# Fitting a nanobody to an acidic face of the head-to-tail stopper

This site on the head-to-tail stopper mixes two kinds of chemistry: a helical stretch carries hydrophobic side chains among glutamates and arginine, beside a strand with aromatic rings. A binder has to cover the nonpolar surface without paying too much to strip water from the neighbouring charges.

Target sequence: MSDQLTVVIYHNRSRDNFRGYQDDHRLVRVFDYQTKLRSPEAICEHAFMVFNAPEETLEIDDFLLAVGYRERELRSLSVGDVVVIGETAWACDRIGWKHVRLTAEQVTP

Starting nanobody: QLQLVESGGGLVQAGGSMRLSCAASGSIRNKDMGWHRQAPGKQRELVAAIVGKSTNYDDSVKGRFTISRDNTKNTVYLQMNSLKVEDTAVYYCARIVFVNGKNQYYWGQGTQVTVSS

Co-folded model of the target and the binder:
Amino acid sequence: MSDQLTVVIYHNRSRDNFRGYQDDHRLVRVFDYQTKLRSPEAICEHAFMVFNAPEETLEIDDFLLAVGYRERELRSLSVGDVVVIGETAWACDRIGWKHVRLTAEQVTP
Amino acid sequence: QLQLVESGGGLVQAGGSMRLSCAASGSIRNKDMGWHRQAPGKQRELVAAIVGKSTNYDDSVKGRFTISRDNTKNTVYLQMNSLKVEDTAVYYCARIVFVNGKNQYYWGQGTQVTVSS
Repeated sequence: MSDQLTVVIYHNRSRDNFRGYQDDHRLVRVFDYQTKLRSPEAICEHAFMVFNAPEETLEIDDFLLAVGYRERELRSLSVGDVVVIGETAWACDRIGWKHVRLTAEQVTP
Repeated sequence: QLQLVESGGGLVQAGGSMRLSCAASGSIRNKDMGWHRQAPGKQRELVAAIVGKSTNYDDSVKGRFTISRDNTKNTVYLQMNSLKVEDTAVYYCARIVFVNGKNQYYWGQGTQVTVSS
């Protein structure tokens, strides 16, 4: 087994998600990948860059990750979405990331 | 099992050009393909990828190398221009598969490229 961390992307499906994550918002798991990055801040910033940048601007390894995401026809990672790193969850805010706690009622399997 | 056989390597002077070929044992249509290289004492690194109609390159070769494919001949190419001594390596053709959150690579035997000054 690799010592890499699993990153799980959840899309926020609530209508007011543009206002930022709320603890009653509905989330859908849309994508998983592995990373060698360690800090939650680095992982979240990298995810936002890879899943938002034009693919031609990405370094080749990030390009492959972005293509994997896009082949699932997913929209860009946006404010209100959540990145889960192991057991911790981080909501995309207008500036930066906010540590949050998810409940089972929020998550569609 | 898709097998990949690289050819076209050899000795070339700096500033020169070379074209590598990768013959596949079966269809490469709709398969993601790439080229890696491994210099002595270094890790194998991905230098070019072709995924669908999209291509991308490592910064060290961008503008100098071009990956292409001919699906009717089941062949992938790497055109290398403006070669530098630093490009000396064994070049591997690769099939790229995204599995379990990671890109996995299946390589051929490799072809040596030696760039002399």

Numbering is sequential along each chain, without an antibody scheme. None of these binders has been made or assayed; structures and outcomes alike are computed.

## Trial 1: Phe98→Leu

Binder Phe98, in CDR3, rests against target Phe31. Predicted binding after Phe98→Leu is far weaker, and no reliable complex emerges. Leucine keeps the hydrophobicity, so the ring's size or flat face probably matters. The starting design remains the running best.

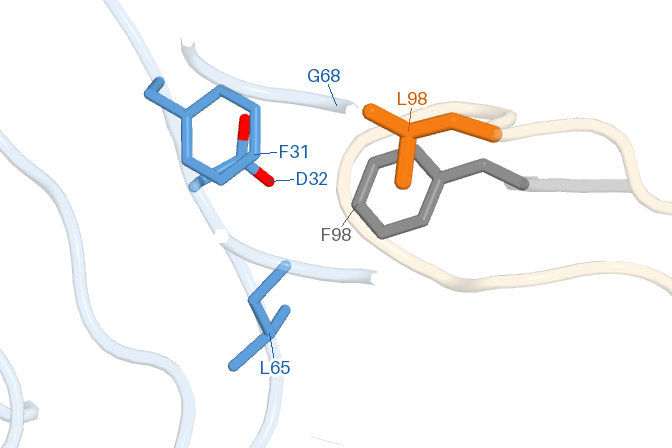
Phe98→Leu, with the old side chain gray, the new one orange, and target Phe31, Asp32, Leu65 and Gly68 blue. These views use one predicted model apiece and draw its polar contacts as dashes; the discussion ignores those that don't recur across predictions.

## Trial 2: Asp58→Trp

Binder Asp58, in CDR2, only grazes target Ile60. Asp58→Trp is predicted to destabilize the complex severely and is dropped. The variant has no dependable placement; perhaps this edge has no room for an indole.

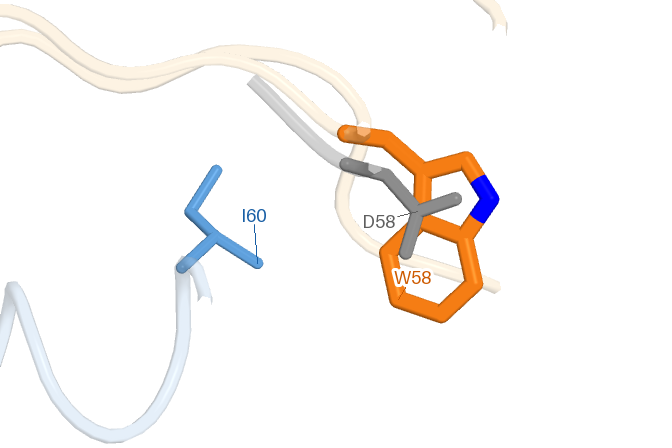
Asp58→Trp beside target Ile60.

## Trial 3: Val51→Lys/Asn56→Ile

In CDR2, Val51 lies against target Phe63 and Val67, while Asn56 contacts target Ile60 and Phe63 and hydrogen-bonds to the backbone of Glu55 and Leu58. Set against the running best, the variant's predicted binding is far inferior, with no convincing complex. A buried charge or lost hydrogen bonds could be responsible, but the swaps cannot be separated.

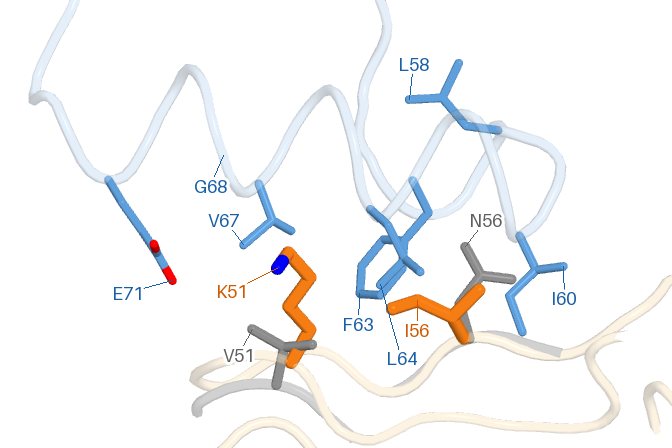
Val51→Lys/Asn56→Ile laid onto the earlier pose, near target Leu58, Ile60, Phe63 and Val67.

## Trial 4: Val51→Gly

This swap removes the binder side chain lying on target Phe63 and Val67. Under Val51→Gly, the modelled interface becomes stronger, giving a new running best. Glycine hardly reaches either residue, but binder Asp32, Ala49 and Ser54 gain packing against target Val67, Phe63 and Glu55, respectively. Losing bulk apparently lets the surrounding surface settle closer.

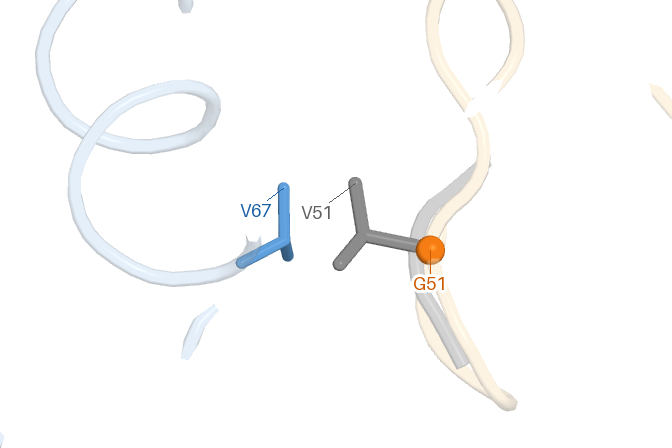
Val51→Gly near target Val67, with the old binder laid onto the new pose.

## Trial 5: Asn30→Arg/Gly101→Lys

Asn30, in CDR1, brushes target Glu71, and Gly101, in CDR3, shares a backbone hydrogen bond with target Gln34. Computed binding after these swaps is far weaker, and both are discarded. No trustworthy structure shows why, but adding positive charge against an acidic target is evidently not enough.

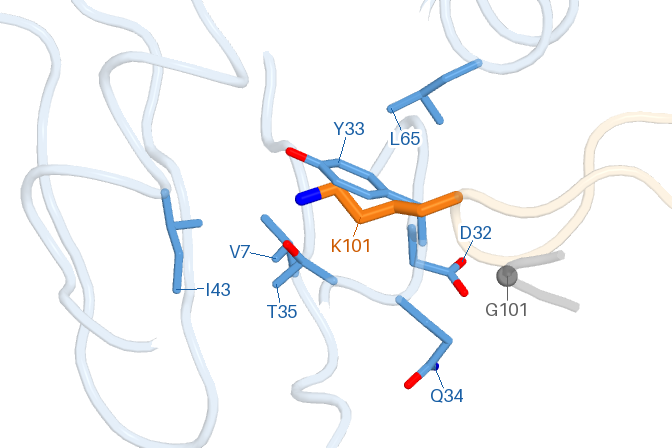
Gly101→Lys laid onto the earlier pose, near target Asp32, Tyr33 and Gln34.

## Trial 6: Asn56→Arg

Binder Asn56 bonds to the target backbone while lying against target Ile60 and Phe63. Asn56→Arg greatly destabilizes the predicted complex and is not kept. The binder's position becomes uncertain; the broad guanidinium group may fit this niche poorly.

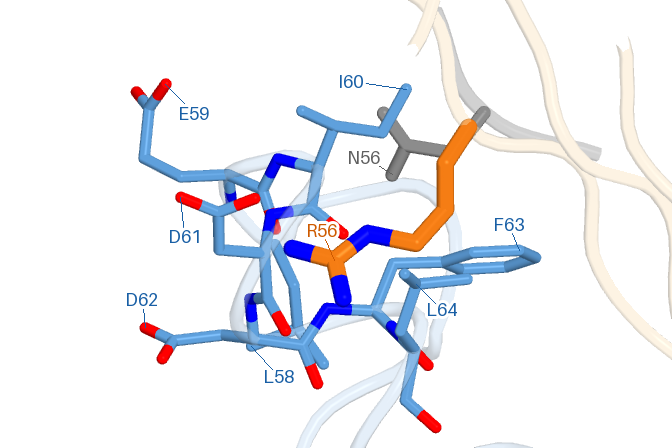
Asn56→Arg laid onto the earlier pose, near target Leu58, Glu59, Ile60 and Phe63.

## Trial 7: Asn56→Phe/Asp58→Ser

The same backbone-bonding Asn56 changes together with binder Asp58, on the fringe of target Ile60. Compared with the running best, predicted binding is far inferior, and no clear docking remains. Phenylalanine cannot replace the amide's hydrogen bonds, a plausible cause, although the serine may contribute.

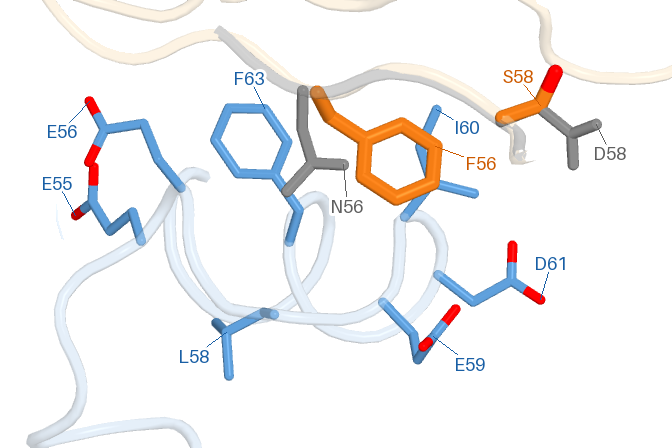
Asn56→Phe/Asp58→Ser laid onto the earlier pose, near target Glu55, Leu58, Ile60 and Phe63.

## Trial 8: Asp32→Val

Binder Asp32, in CDR1, touches target Val67 but holds its carboxylate close to target Glu71. Under Asp32→Val, the interface is expected to become stronger, and the swap joins Gly51 in the running best. Valine retains the Val67 contact, although binder Asn103 loses its packing against target Leu64. The gain probably comes from removing charge repulsion and giving Val67 a nonpolar partner.

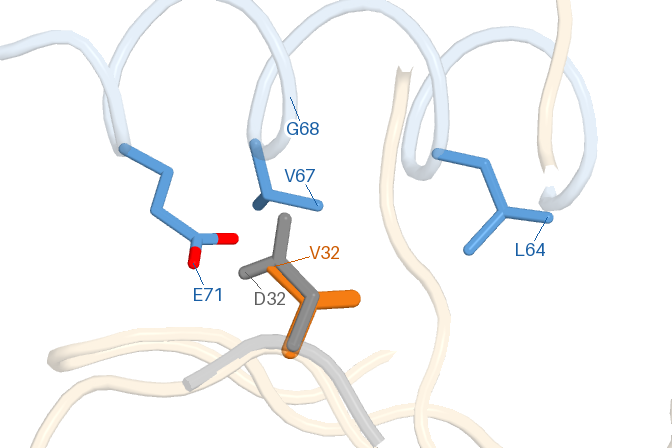
Asp32→Val with target Leu64, Val67, Gly68 and Glu71.

## Trial 9: Tyr57→Asn/Tyr105→Ile

Tyr57 in CDR2 and Tyr105 in CDR3 just skim target Ile60 and Leu64, respectively. The pair leaves the predicted complex about as stable as before and is not retained. Asn57 stays marginal, and Ile105 makes no lasting contact. Small changes elsewhere may cancel: among them, binder Val32 gains a hydrogen bond to target Glu71, while binder Asn56 loses one to target Glu55.

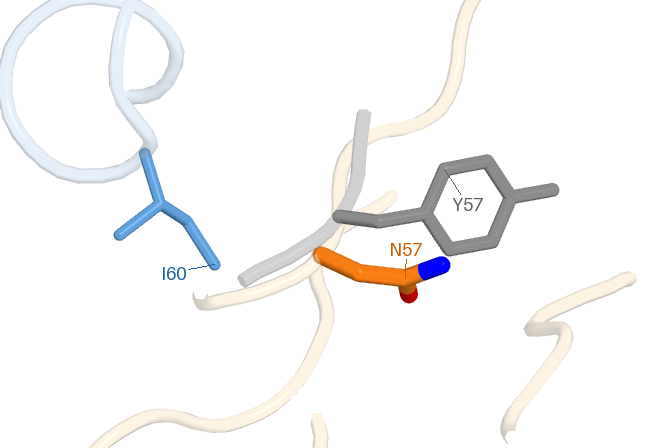
Tyr57→Asn beside target Ile60.

## Trial 10: Gly51→Asp/Arg95→Tyr

Binder Gly51 scarcely meets target Phe63 and Val67, while Arg95, in CDR3, forms a salt bridge with target Glu71. Against the running best, this variant's computed binding is inferior. Asp51 reaches target Val67 and pairs with Arg70, but approaches the like-charged Glu71. Tyr95 holds no consistent contact, binder Val32 leaves target Val67, and binder Phe98 loses a backbone hydrogen bond to target Arg72. Either swap could account for the decline.

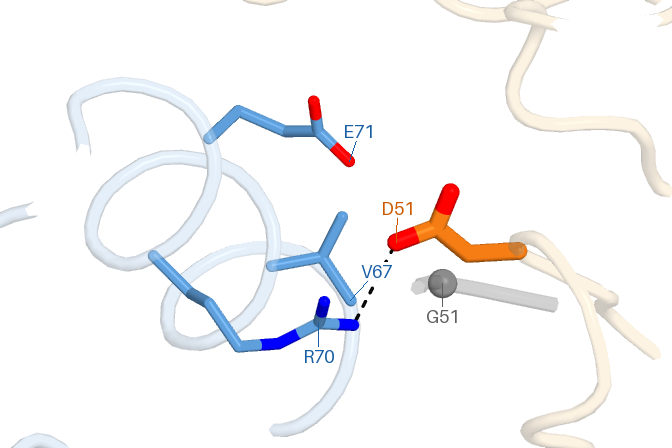
Gly51→Asp with target Val67, Arg70 and Glu71.

## Trial 11: Tyr105→Phe

Binder Tyr105, in glancing contact with target Leu64, loses its hydroxyl. Under Tyr105→Phe, the modelled interface becomes neither appreciably stronger nor weaker, so tyrosine stays. The new ring finds no steady partner, suggesting that this position contributes little.

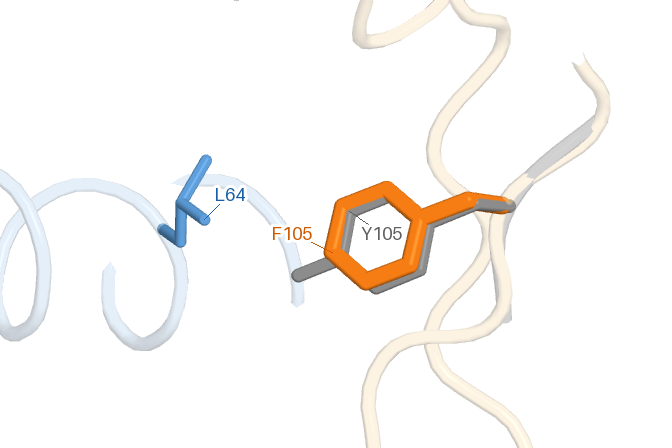
Tyr105→Phe near target Leu64.

## Trial 12: Tyr57→Phe

Binder Tyr57 makes only slight contact with target Ile60. Predicted binding after Tyr57→Phe is about the same, and the running best stands. Phenylalanine is equally peripheral, so the hydroxyl seems dispensable. A new hydrogen bond from the backbone of binder Gly101 to target Asp32 brings no evident benefit.

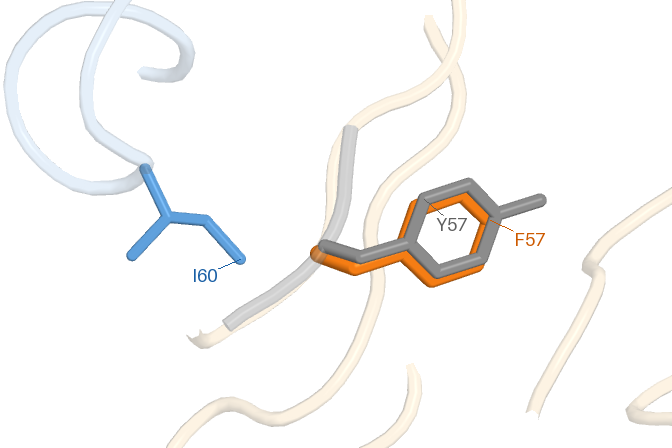
Tyr57→Phe beside target Ile60.

## Trial 13: Gly51→Arg

Binder Gly51 sits just off target Phe63 and Val67. Gly51→Arg destabilizes the computed complex, so glycine stays. Arginine forms a salt bridge with target Glu55 and leans on Val67; binder Phe98 gains contact with target Gly68 but loses its bond to Arg72. Bulk here probably disturbs the binder's seating by more than an ion pair repays.

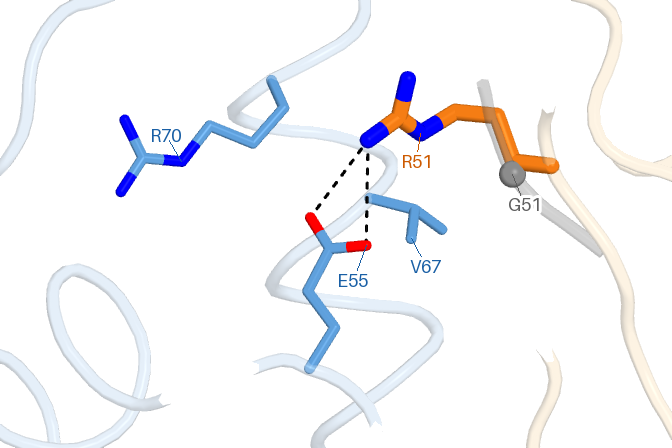
Gly51→Arg with target Glu55, Val67 and Arg70.

## Trial 14: Tyr105→Arg

Binder Tyr105 lies at the margin of target Leu64. In predicted binding, the Tyr105→Arg variant is practically indistinguishable from the running best and is set aside. Arginine touches Leu64 just as lightly, and the hydrogen-bond exchange of trial 9 recurs. The position is probably exposed enough to tolerate a charge.

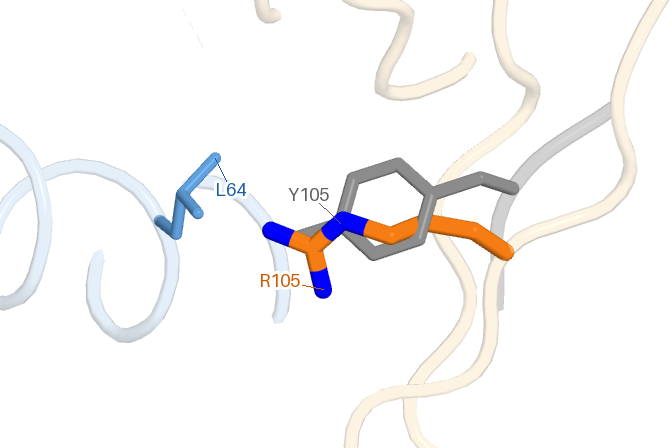
Tyr105→Arg near target Leu64.

## Trial 15: Gly101→Asn

In the running best, binder Gly101 only brushes the target strand at Asp32, Tyr33 and Gln34. Under Gly101→Asn, the predicted interface keeps about the same strength, and the swap is not carried forward. Asparagine does settle against these residues; the contacts do not explain the lack of gain.

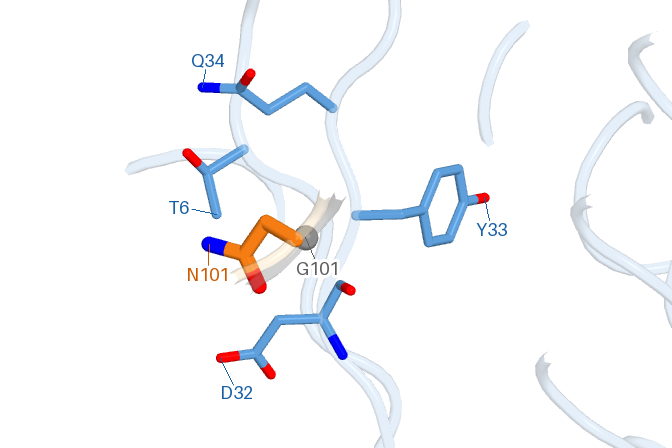
Gly101→Asn with target Thr6, Asp32, Tyr33 and Gln34.

## Trial 16: Thr55→Arg/Asn56→Lys

In CDR2, Thr55 lightly touches target Glu56 and Phe63. Binder Asn56 now bonds to the target backbone at Glu55, Glu56 and Leu58, and rests on Ile60 and Phe63. Predicted binding after the double swap is stronger, making this the running best.

Arg55 makes a backbone hydrogen bond to target Glu56. Lys56 retains the bonds to target Glu56 and Leu58 and the hydrophobic contacts, and extends along target Glu59. Binder Val32 gains a backbone bond to target Glu71, binder Asp59 no longer crowds target Glu59, and framework Leu46 loses target Leu64. Positive charge plausibly suits this acidic stretch, and slender lysine may fit where arginine did not. However, the background has changed since trial 6, and neither swap is tested alone.

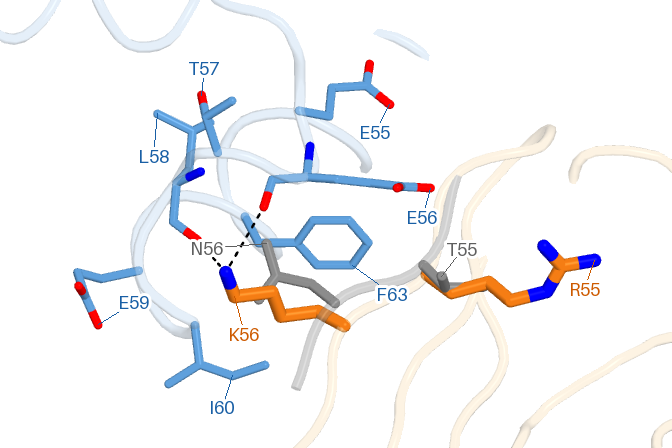
Thr55→Arg/Asn56→Lys with target Glu55, Glu56, Leu58, Glu59, Ile60 and Phe63.

## What this target wants

The overall best carries Asp32→Val/Val51→Gly/Thr55→Arg/Asn56→Lys. It is predicted to bind far better than the start, with a confidently modelled interface.

Final sequence: QLQLVESGGGLVQAGGSMRLSCAASGSIRNKVMGWHRQAPGKQRELVAAIGGKSRKYDDSVKGRFTISRDNTKNTVYLQMNSLKVEDTAVYYCARIVFVNGKNQYYWGQGTQVTVSS

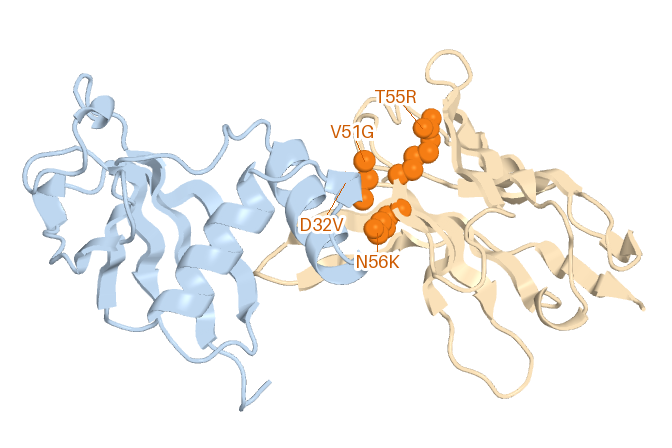
The final complex, with the target pale blue, the binder pale orange and side chains that differ from the start as orange spheres.

The predictions favor an aromatic ring at binder position 98, against target Phe31, Tyr33 and Leu65, and a small hydrophobic residue at 32, against target Val67. Binder Arg95 pairs with target Glu71, and framework Leu46 covers target Ile60. In CDR2 they favor glycine at 51, Ser54 bonded to target Glu55, and Arg55 with Lys56, the latter bonding to target backbone while lying across Ile60 and Phe63.

Binder positions 57 and 105 tolerate the swaps tried, as 101 does asparagine, without predicted gain. The predictions argue against an acid near target Glu71, bulk at binder 51 even when it adds a salt bridge, tryptophan at 58 and leucine at 98. At 56, arginine fares poorly alone, as do hydrophobic residues in the combinations tried.